The target is the bacterial heat shock protein HspQ.

Target sequence: MIFHLGQIVEHVRFGYRGVVYHCDEEFSLTEEWYDEMAKSKPPKNKPWYGVLVHGSNSATYVAQRHLTLSRNKSRIEHPDVVYYFDEFDGFEYRPRQLN

Starting antibody Fv, numbered sequentially along each chain: VH: QVQLQQSDAELVKPGASVKISCKASGYTFTLDQYHWAKQKPEQGLEWIGYIDPLGDVTKYNEKFKGKATLTADKSSSTAYMQLNSLTSEDSAVYFCKRLESDHWGQGTTLTVSS VL: DIQMTQSPASLSVSVGETVTITCRASENIDDYNAWYQQKQGKSPQLLVYAASDLDDGVPSRFSGSGSGTQYSLKINSLQSEDFGSYYCQHNEDNRWTFGGGTRLEIK

The predicted pose of the binder on its target:
Amino acid sequence: MIFHLGQIVEHVRFGYRGVVYHCDEEFSLTEEWYDEMAKSKPPKNKPWYGVLVHGSNSATYVAQRHLTLSRNKSRIEHPDVVYYFDEFDGFEYRPRQLN
Amino acid sequence: QVQLQQSDAELVKPGASVKISCKASGYTFTLDQYHWAKQKPEQGLEWIGYIDPLGDVTKYNEKFKGKATLTADKSSSTAYMQLNSLTSEDSAVYFCKRLESDHWGQGTTLTVSS
Amino acid sequence: DIQMTQSPASLSVSVGETVTITCRASENIDDYNAWYQQKQGKSPQLLVYAASDLDDGVPSRFSGSGSGTQYSLKINSLQSEDFGSYYCQHNEDNRWTFGGGTRLEIK
């Protein structure tokens, strides 16, 4: 895994940025989802990340190869940021303690 | 099954306004941004702006502020672009596109003619 | 805003030839470059993203390269279905900017 919770990332194919709110070491959704949503067939045995998409209300589930660190470190506008994070240091978010 | 269906071609007079629609189907309308672009014949695409339909959040290319107004109707799963004070320079094909996928509308041809 | 300056504006070439289309960004875009093909009357189709990543289903005769401010699309052994228009794009931060396009015509 090369990304962690709270990092601001860019989707290299679609050109949107967001914040990582979930990390899986391998693909964790259903085969049906993969067949429907992952048309480019990214490796399932590599990390996948949940991303809160800037300027929207949606979250995406993205293979590691389609993400890079964003060079724009400004805040992510997404209503769910406050549920997952409690501080922003100007570069990335700090995860809330999950119990 | 994901589709963006745009409204039919329009022929309009200078000075009028037009409203182009982009109807989404096959997914939850409010979970994406809808981007708009203008393409004059044999020219590149110009980015107009986007709308996030849940909160009606918009962002515009400065060039199109005052020309274009982006709206959305959640009940019909439709994004709209209104173009005001039309001139022949507004004659183009206009596309809508989802941000989070490679799904484009088929394009709407606008012809502004006297 | 970042400007994408594409050249040439048009090419007249024969099937089997190799072509290169170039694009210059007004500032460093860190490989946030894409290339699109557009057939007349159709919406654009993605070929290359992230400067050099070939989109799924795109023939291997297409390749993208470049870094910083200079990017190119190469088409080896041109096929009849490759004629049309090609656009470079900067695609980053929920925003995109296209170059002026290259029209690829049969000689």

All structures and binding effects described here are computed, and none has been measured.

## Candidate 1: heavy-chain L54K

Predicted affinity following heavy-chain L54K turns out higher. In CDR-H2, both leucine and lysine lie against target N57, so the contacts do not explain the gain. Lysine may simply suit this polar spot better, offering a hydrocarbon stem with a water-friendly tip. It joins the running best.

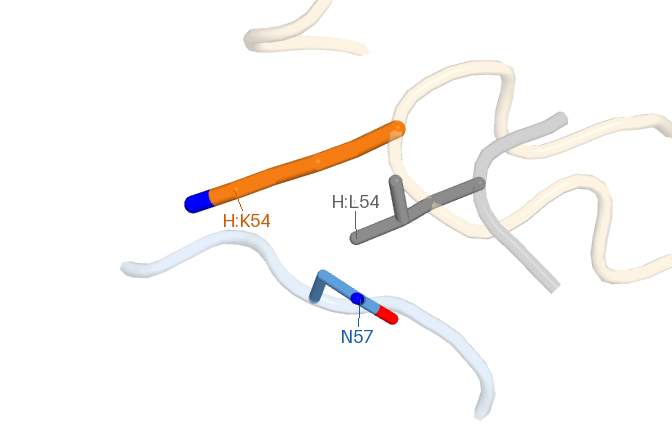
Heavy-chain L54K beside target N57, with the old side chain gray, the new one orange and target residues blue. The close-ups each come from a single predicted structure, whose polar contacts are dashed; some don't hold up in repeat predictions, and the text doesn't count them.

## Candidate 2: heavy-chain L99I

With heavy-chain L99I included, the binder is predicted to underperform the running best. Either side chain at this CDR-H3 position rests against target Y16, and light-chain Y49 even gains a hydrogen bond to target H66. Isoleucine branches closer to the backbone, which may fit less well. Leucine stays.

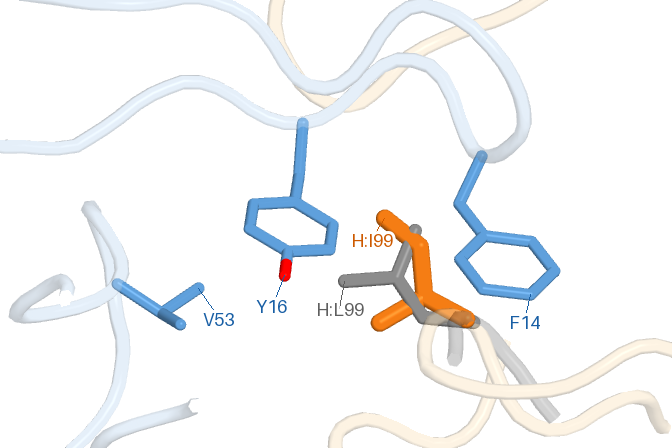
Heavy-chain L99I with target F14, Y16 and V53.

## Candidate 3: heavy-chain K54F and E100P

Heavy-chain K54F and E100P modify the binder together, and its predicted affinity falls sharply. F54 still meets target N57, while P100 keeps the contact with target Y16 and adds target T60. However, heavy-chain L99 loses its own contact with that tyrosine. Proline may distort CDR-H3, but the favorable lysine is also gone, so the blame cannot be assigned. Neither is kept.

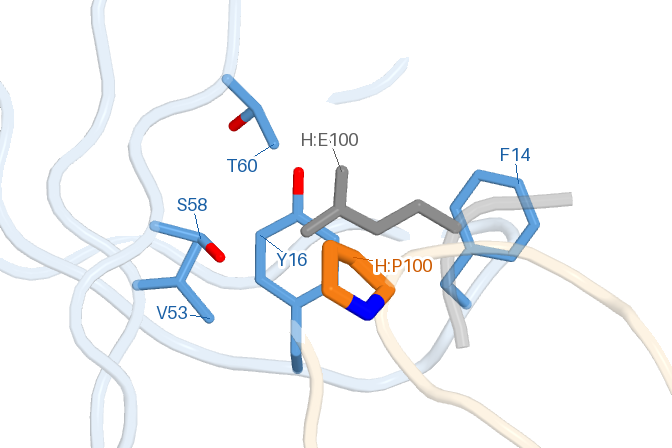
Heavy-chain E100P with target F14, Y16, V53, S58 and T60.

## Candidate 4: light-chain I29D

The computed verdict on light-chain I29D is much weaker binding. Isoleucine only grazes target R71, and aspartate makes no consistent contact. Nearby, light-chain Y32 loses target T68 and light-chain E92 no longer lies against target R71. I29 probably supports CDR-L1 from within, where a charge would be costly, and it stays.

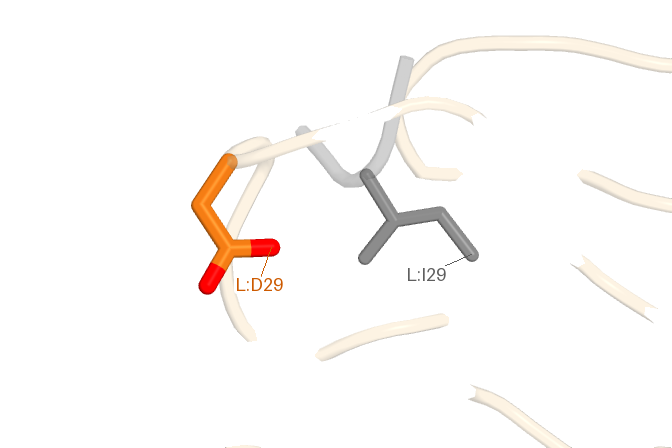
Light-chain I29D, with the old binder laid onto the new pose and no target residue close enough to draw.

## Candidate 5: heavy-chain Y50F and D52N

Predicted affinity following heavy-chain Y50F and D52N is essentially unchanged. In CDR-H2, position 50 loses a marginal contact with target G55. N52 gives up aspartate's contact with target S56 but hydrogen-bonds to target N57 and the G55 backbone. One polar arrangement seems to replace another, and the pair is not retained.

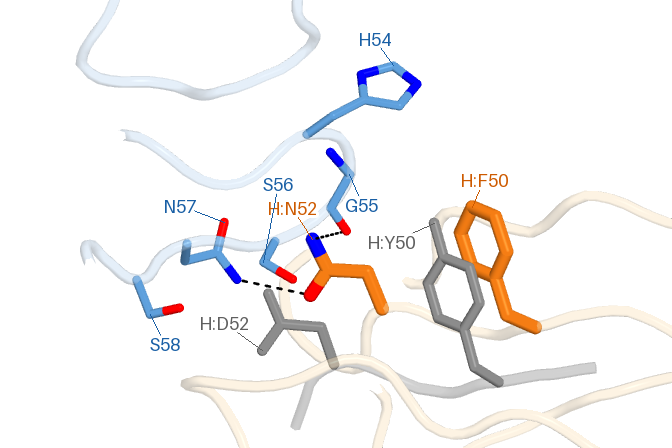
Heavy-chain Y50F and D52N beside target residues H54 through S58.

## Candidate 6: heavy-chain D102S

Carrying heavy-chain D102S, the binder is expected to fall behind the running best. Both residues merely brush target R13 and F14, but heavy-chain Q33 loses its hydrogen bonds to the target H54 and G55 backbone. Aspartate may help shape CDR-H3 or offset the arginine's charge, and it remains.

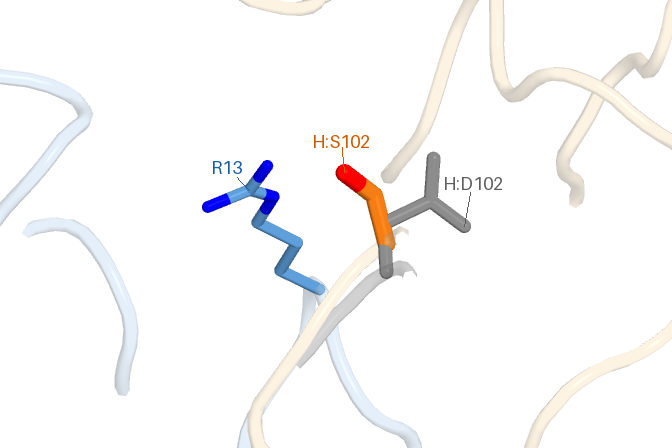
Heavy-chain D102S near target R13.

## Candidate 7: light-chain Y32K

Light-chain Y32K alters CDR-L1, and predicted affinity holds steady. Tyrosine contacts target E10 and T68, whereas lysine reaches only E10, without forming a salt bridge. Light-chain D30 also loses its salt bridge to target R71. The aromatic ring appears dispensable, but lysine offers no advantage and is set aside.

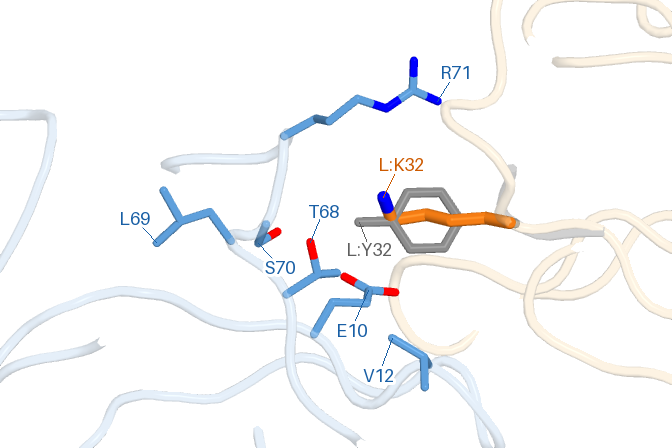
Light-chain Y32K with target E10, V12 and T68 through R71.

## Candidate 8: heavy-chain V57I and light-chain Y32L

For heavy-chain V57I with light-chain Y32L, the computed verdict is improved binding. In CDR-H2, isoleucine settles against target G55, which valine scarcely reached. L32 keeps target E10 and trades target T68 for V12, a natural hydrophobic partner. Either could account for the gain, and both enter the running best.

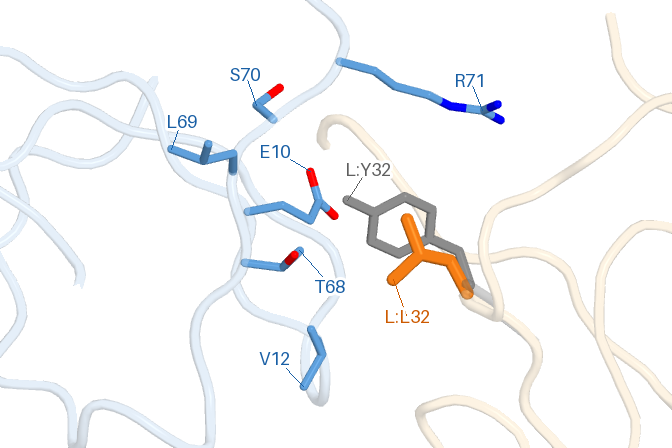
Light-chain Y32L with target E10, V12 and T68 through R71.

## Candidate 9: heavy-chain Q33N and light-chain Y49E

Predicted affinity following heavy-chain Q33N and light-chain Y49E is far lower. The complex cannot be modelled reliably, so only the old contacts offer clues. Q33, in CDR-H1, hydrogen-bonds to the target H54 and G55 backbone, which asparagine may be too short to reach. Framework Y49 covers target V12, R13 and H66, a surface glutamate would probably cover poorly. Both substitutions are discarded.

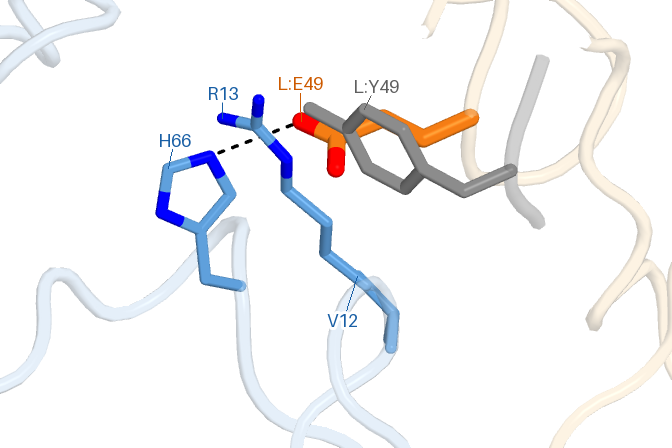
Light-chain Y49E with target V12, R13 and H66.

## Candidate 10: light-chain L32V and D93N

With light-chain L32V and D93N included, the binder is predicted to trail the running best badly. Here too the pose is uncertain. Valine may fall short of target E10 and V12, and asparagine cannot reproduce the salt bridge from D93, in CDR-L3, to target R17. The effects cannot be separated, and neither change is kept.

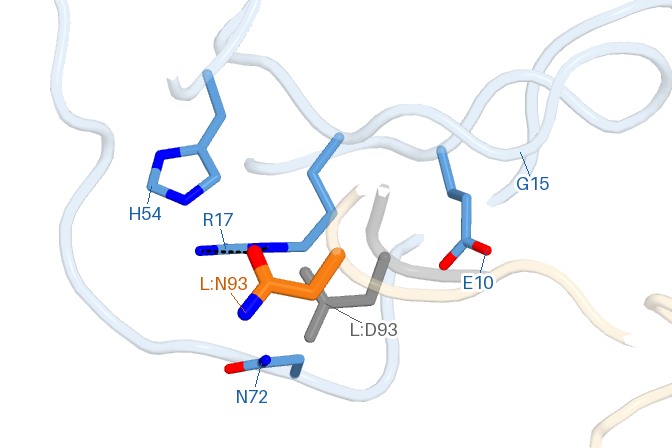
Light-chain D93N with target E10, G15, R17, H54 and N72.

## Candidate 11: light-chain N94Q

Light-chain N94Q lengthens a CDR-L3 side chain, and predicted affinity rises. Glutamine preserves the hydrogen bonds to the backbone of target G15, R17 and H54, along with the contact with target Y16. It also nestles against H54, so the extra methylene plausibly fills space without sacrificing polar partners. It is carried forward.

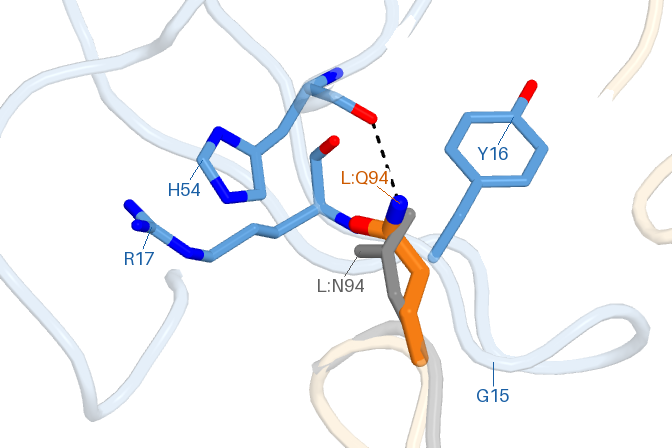
Light-chain N94Q with target G15, Y16, R17 and H54.

## Candidate 12: light-chain D30N

The computed verdict on light-chain D30N is steady binding. The CDR-L1 salt bridge to target R71 dwindles to a glancing contact. That charge pair seems to add little, perhaps because light-chain E92 also engages the arginine. The running best keeps aspartate.

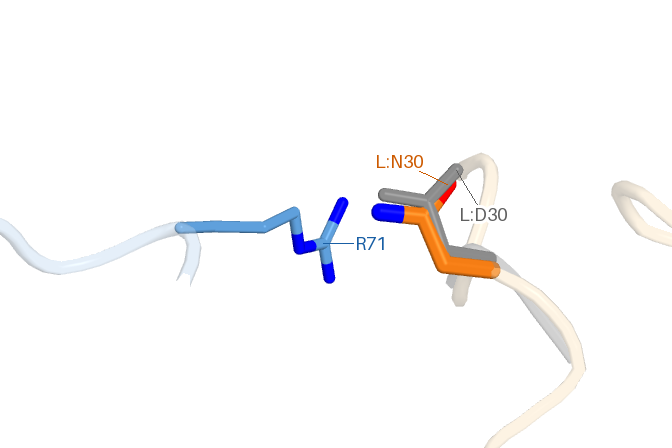
Light-chain D30N beside target R71.

## Candidate 13: heavy-chain Q33L and light-chain N91G

Predicted affinity following heavy-chain Q33L and light-chain N91G stays about the same. L33 lies against target S56 instead of hydrogen-bonding to the target H54 and G55 backbone, while CDR-L3 position 91 is marginal either way. New hydrogen bonds from heavy-chain Y50 and D52 to the same target loop may compensate. Q33 therefore looks replaceable in this setting, though the pair is not adopted.

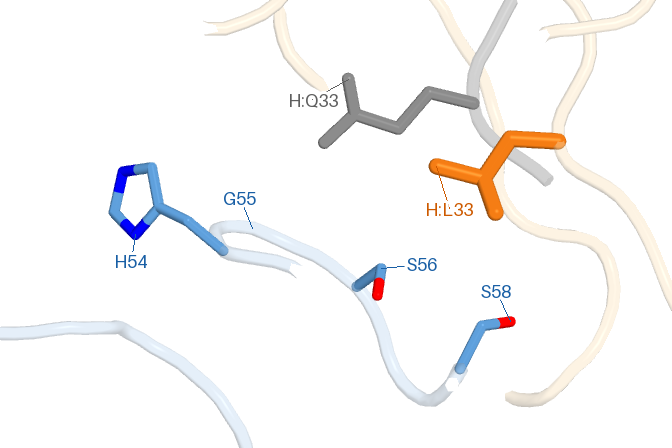
Heavy-chain Q33L with target H54, G55, S56 and S58.

## Candidate 14: heavy-chain L99M and light-chain D93I

Carrying heavy-chain L99M and light-chain D93I, the binder is expected to fall far short of the running best. Methionine keeps target Y16 and adds V53. I93 lies against target G15 and Y16 but forfeits the salt bridge to target R17 and the hydrogen bonds to target E10 and N72. Losing that network is the likelier cause, although D93 is never changed alone. Both are dropped.

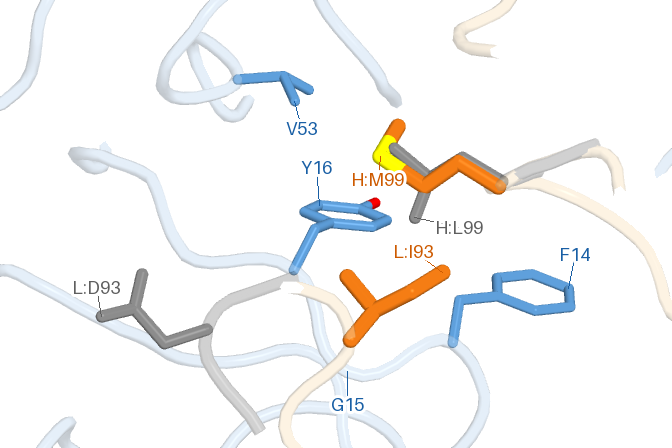
Heavy-chain L99M and light-chain D93I with target F14, G15, Y16 and V53, the old binder laid onto the new pose.

## Candidate 15: heavy-chain L31S and light-chain Q94N

Heavy-chain L31S and light-chain Q94N enter together, and predicted affinity falls. CDR-H1 position 31 only skims target S58 in either form. Restoring N94 keeps its hydrogen bonds but removes the close fit against target H54, mirroring candidate 11, though serine may also contribute. The running best stands.

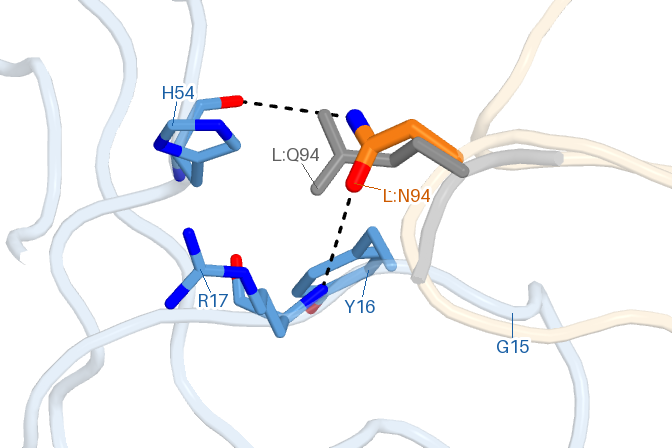
Light-chain Q94N with target G15, Y16, R17 and H54.

## Candidate 16: light-chain D55Y

For light-chain D55Y, the computed verdict is weaker binding. In CDR-L2, tyrosine leans against target R13 where aspartate formed a salt bridge, and light-chain D56 loses its hydrogen bond to the target S40 backbone. The bulky ring may disturb the loop, and it is not retained.

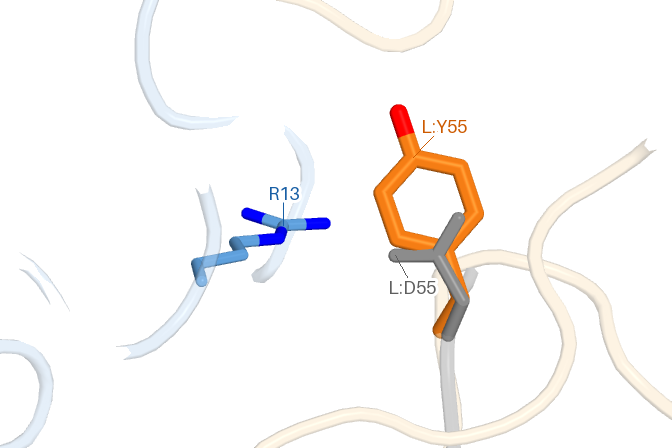
Light-chain D55Y beside target R13.

## Candidate 17: light-chain D55Q

Predicted affinity following light-chain D55Q turns out roughly level. Glutamine also gives up the salt bridge to target R13, but heavy-chain D102 now forms one instead. The penalty with tyrosine thus probably reflects its bulk or the lack of this compensation, more than lost charge at position 55 alone. Aspartate stays.

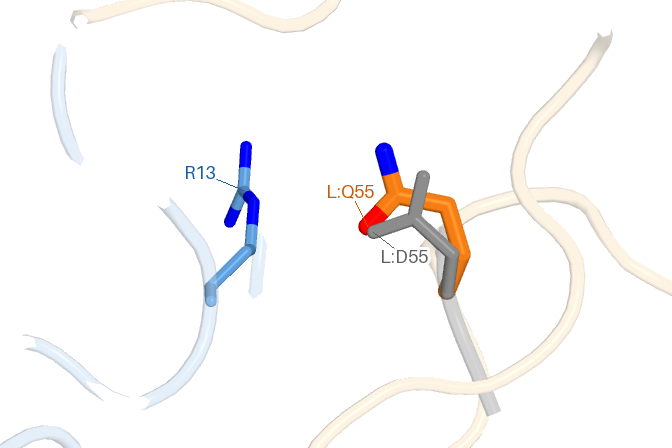
Light-chain D55Q beside target R13.

## The overall best design

Candidate 11 is the overall best, combining heavy-chain L54K and V57I with light-chain Y32L and N94Q. It is predicted to bind far better than the starting design, with a confidently modelled interface.

Final sequence: VH: QVQLQQSDAELVKPGASVKISCKASGYTFTLDQYHWAKQKPEQGLEWIGYIDPKGDITKYNEKFKGKATLTADKSSSTAYMQLNSLTSEDSAVYFCKRLESDHWGQGTTLTVSS VL: DIQMTQSPASLSVSVGETVTITCRASENIDDLNAWYQQKQGKSPQLLVYAASDLDDGVPSRFSGSGSGTQYSLKINSLQSEDFGSYYCQHNEDQRWTFGGGTRLEIK

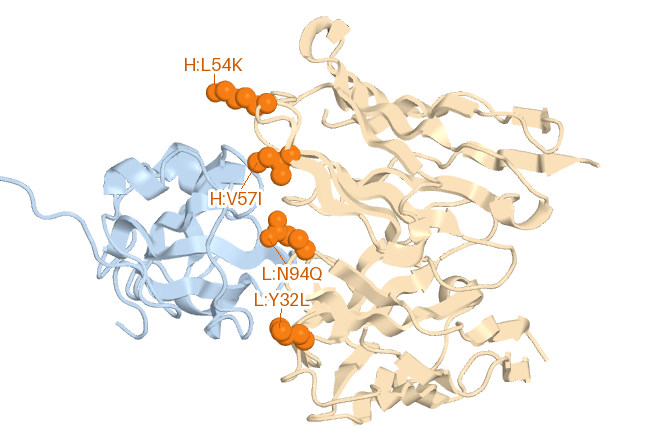
The final complex, with the target pale blue, the binder pale orange and side chains that differ from the start as orange spheres.

## What HspQ wants from a binder

The predictions favor a polar CDR-L3 laid along target G15 to R17. Light-chain D93 supplies an acid for target R17 and a hydrogen bond to target N72, while light-chain Q94 bonds to the target backbone and fits against target H54.

Around this, they favor leucine at heavy-chain 99 against target Y16, and lysine at heavy-chain 54 beside target N57. Heavy-chain I57 against target G55 and light-chain L32 against target V12 are favored as a pair. Light-chain Y49, over target V12 and R13, is worth keeping, although it is never changed alone. The salt bridges from light-chain D30 and D55 seem individually expendable, perhaps because other acids can serve the same arginines.

The predictions argue against aspartate at light-chain 29, tyrosine at light-chain 55, isoleucine at heavy-chain 99 and serine at heavy-chain 102. Less certainly, since the evidence comes from paired substitutions, they discourage proline at heavy-chain 100 and removing the acid at light-chain 93.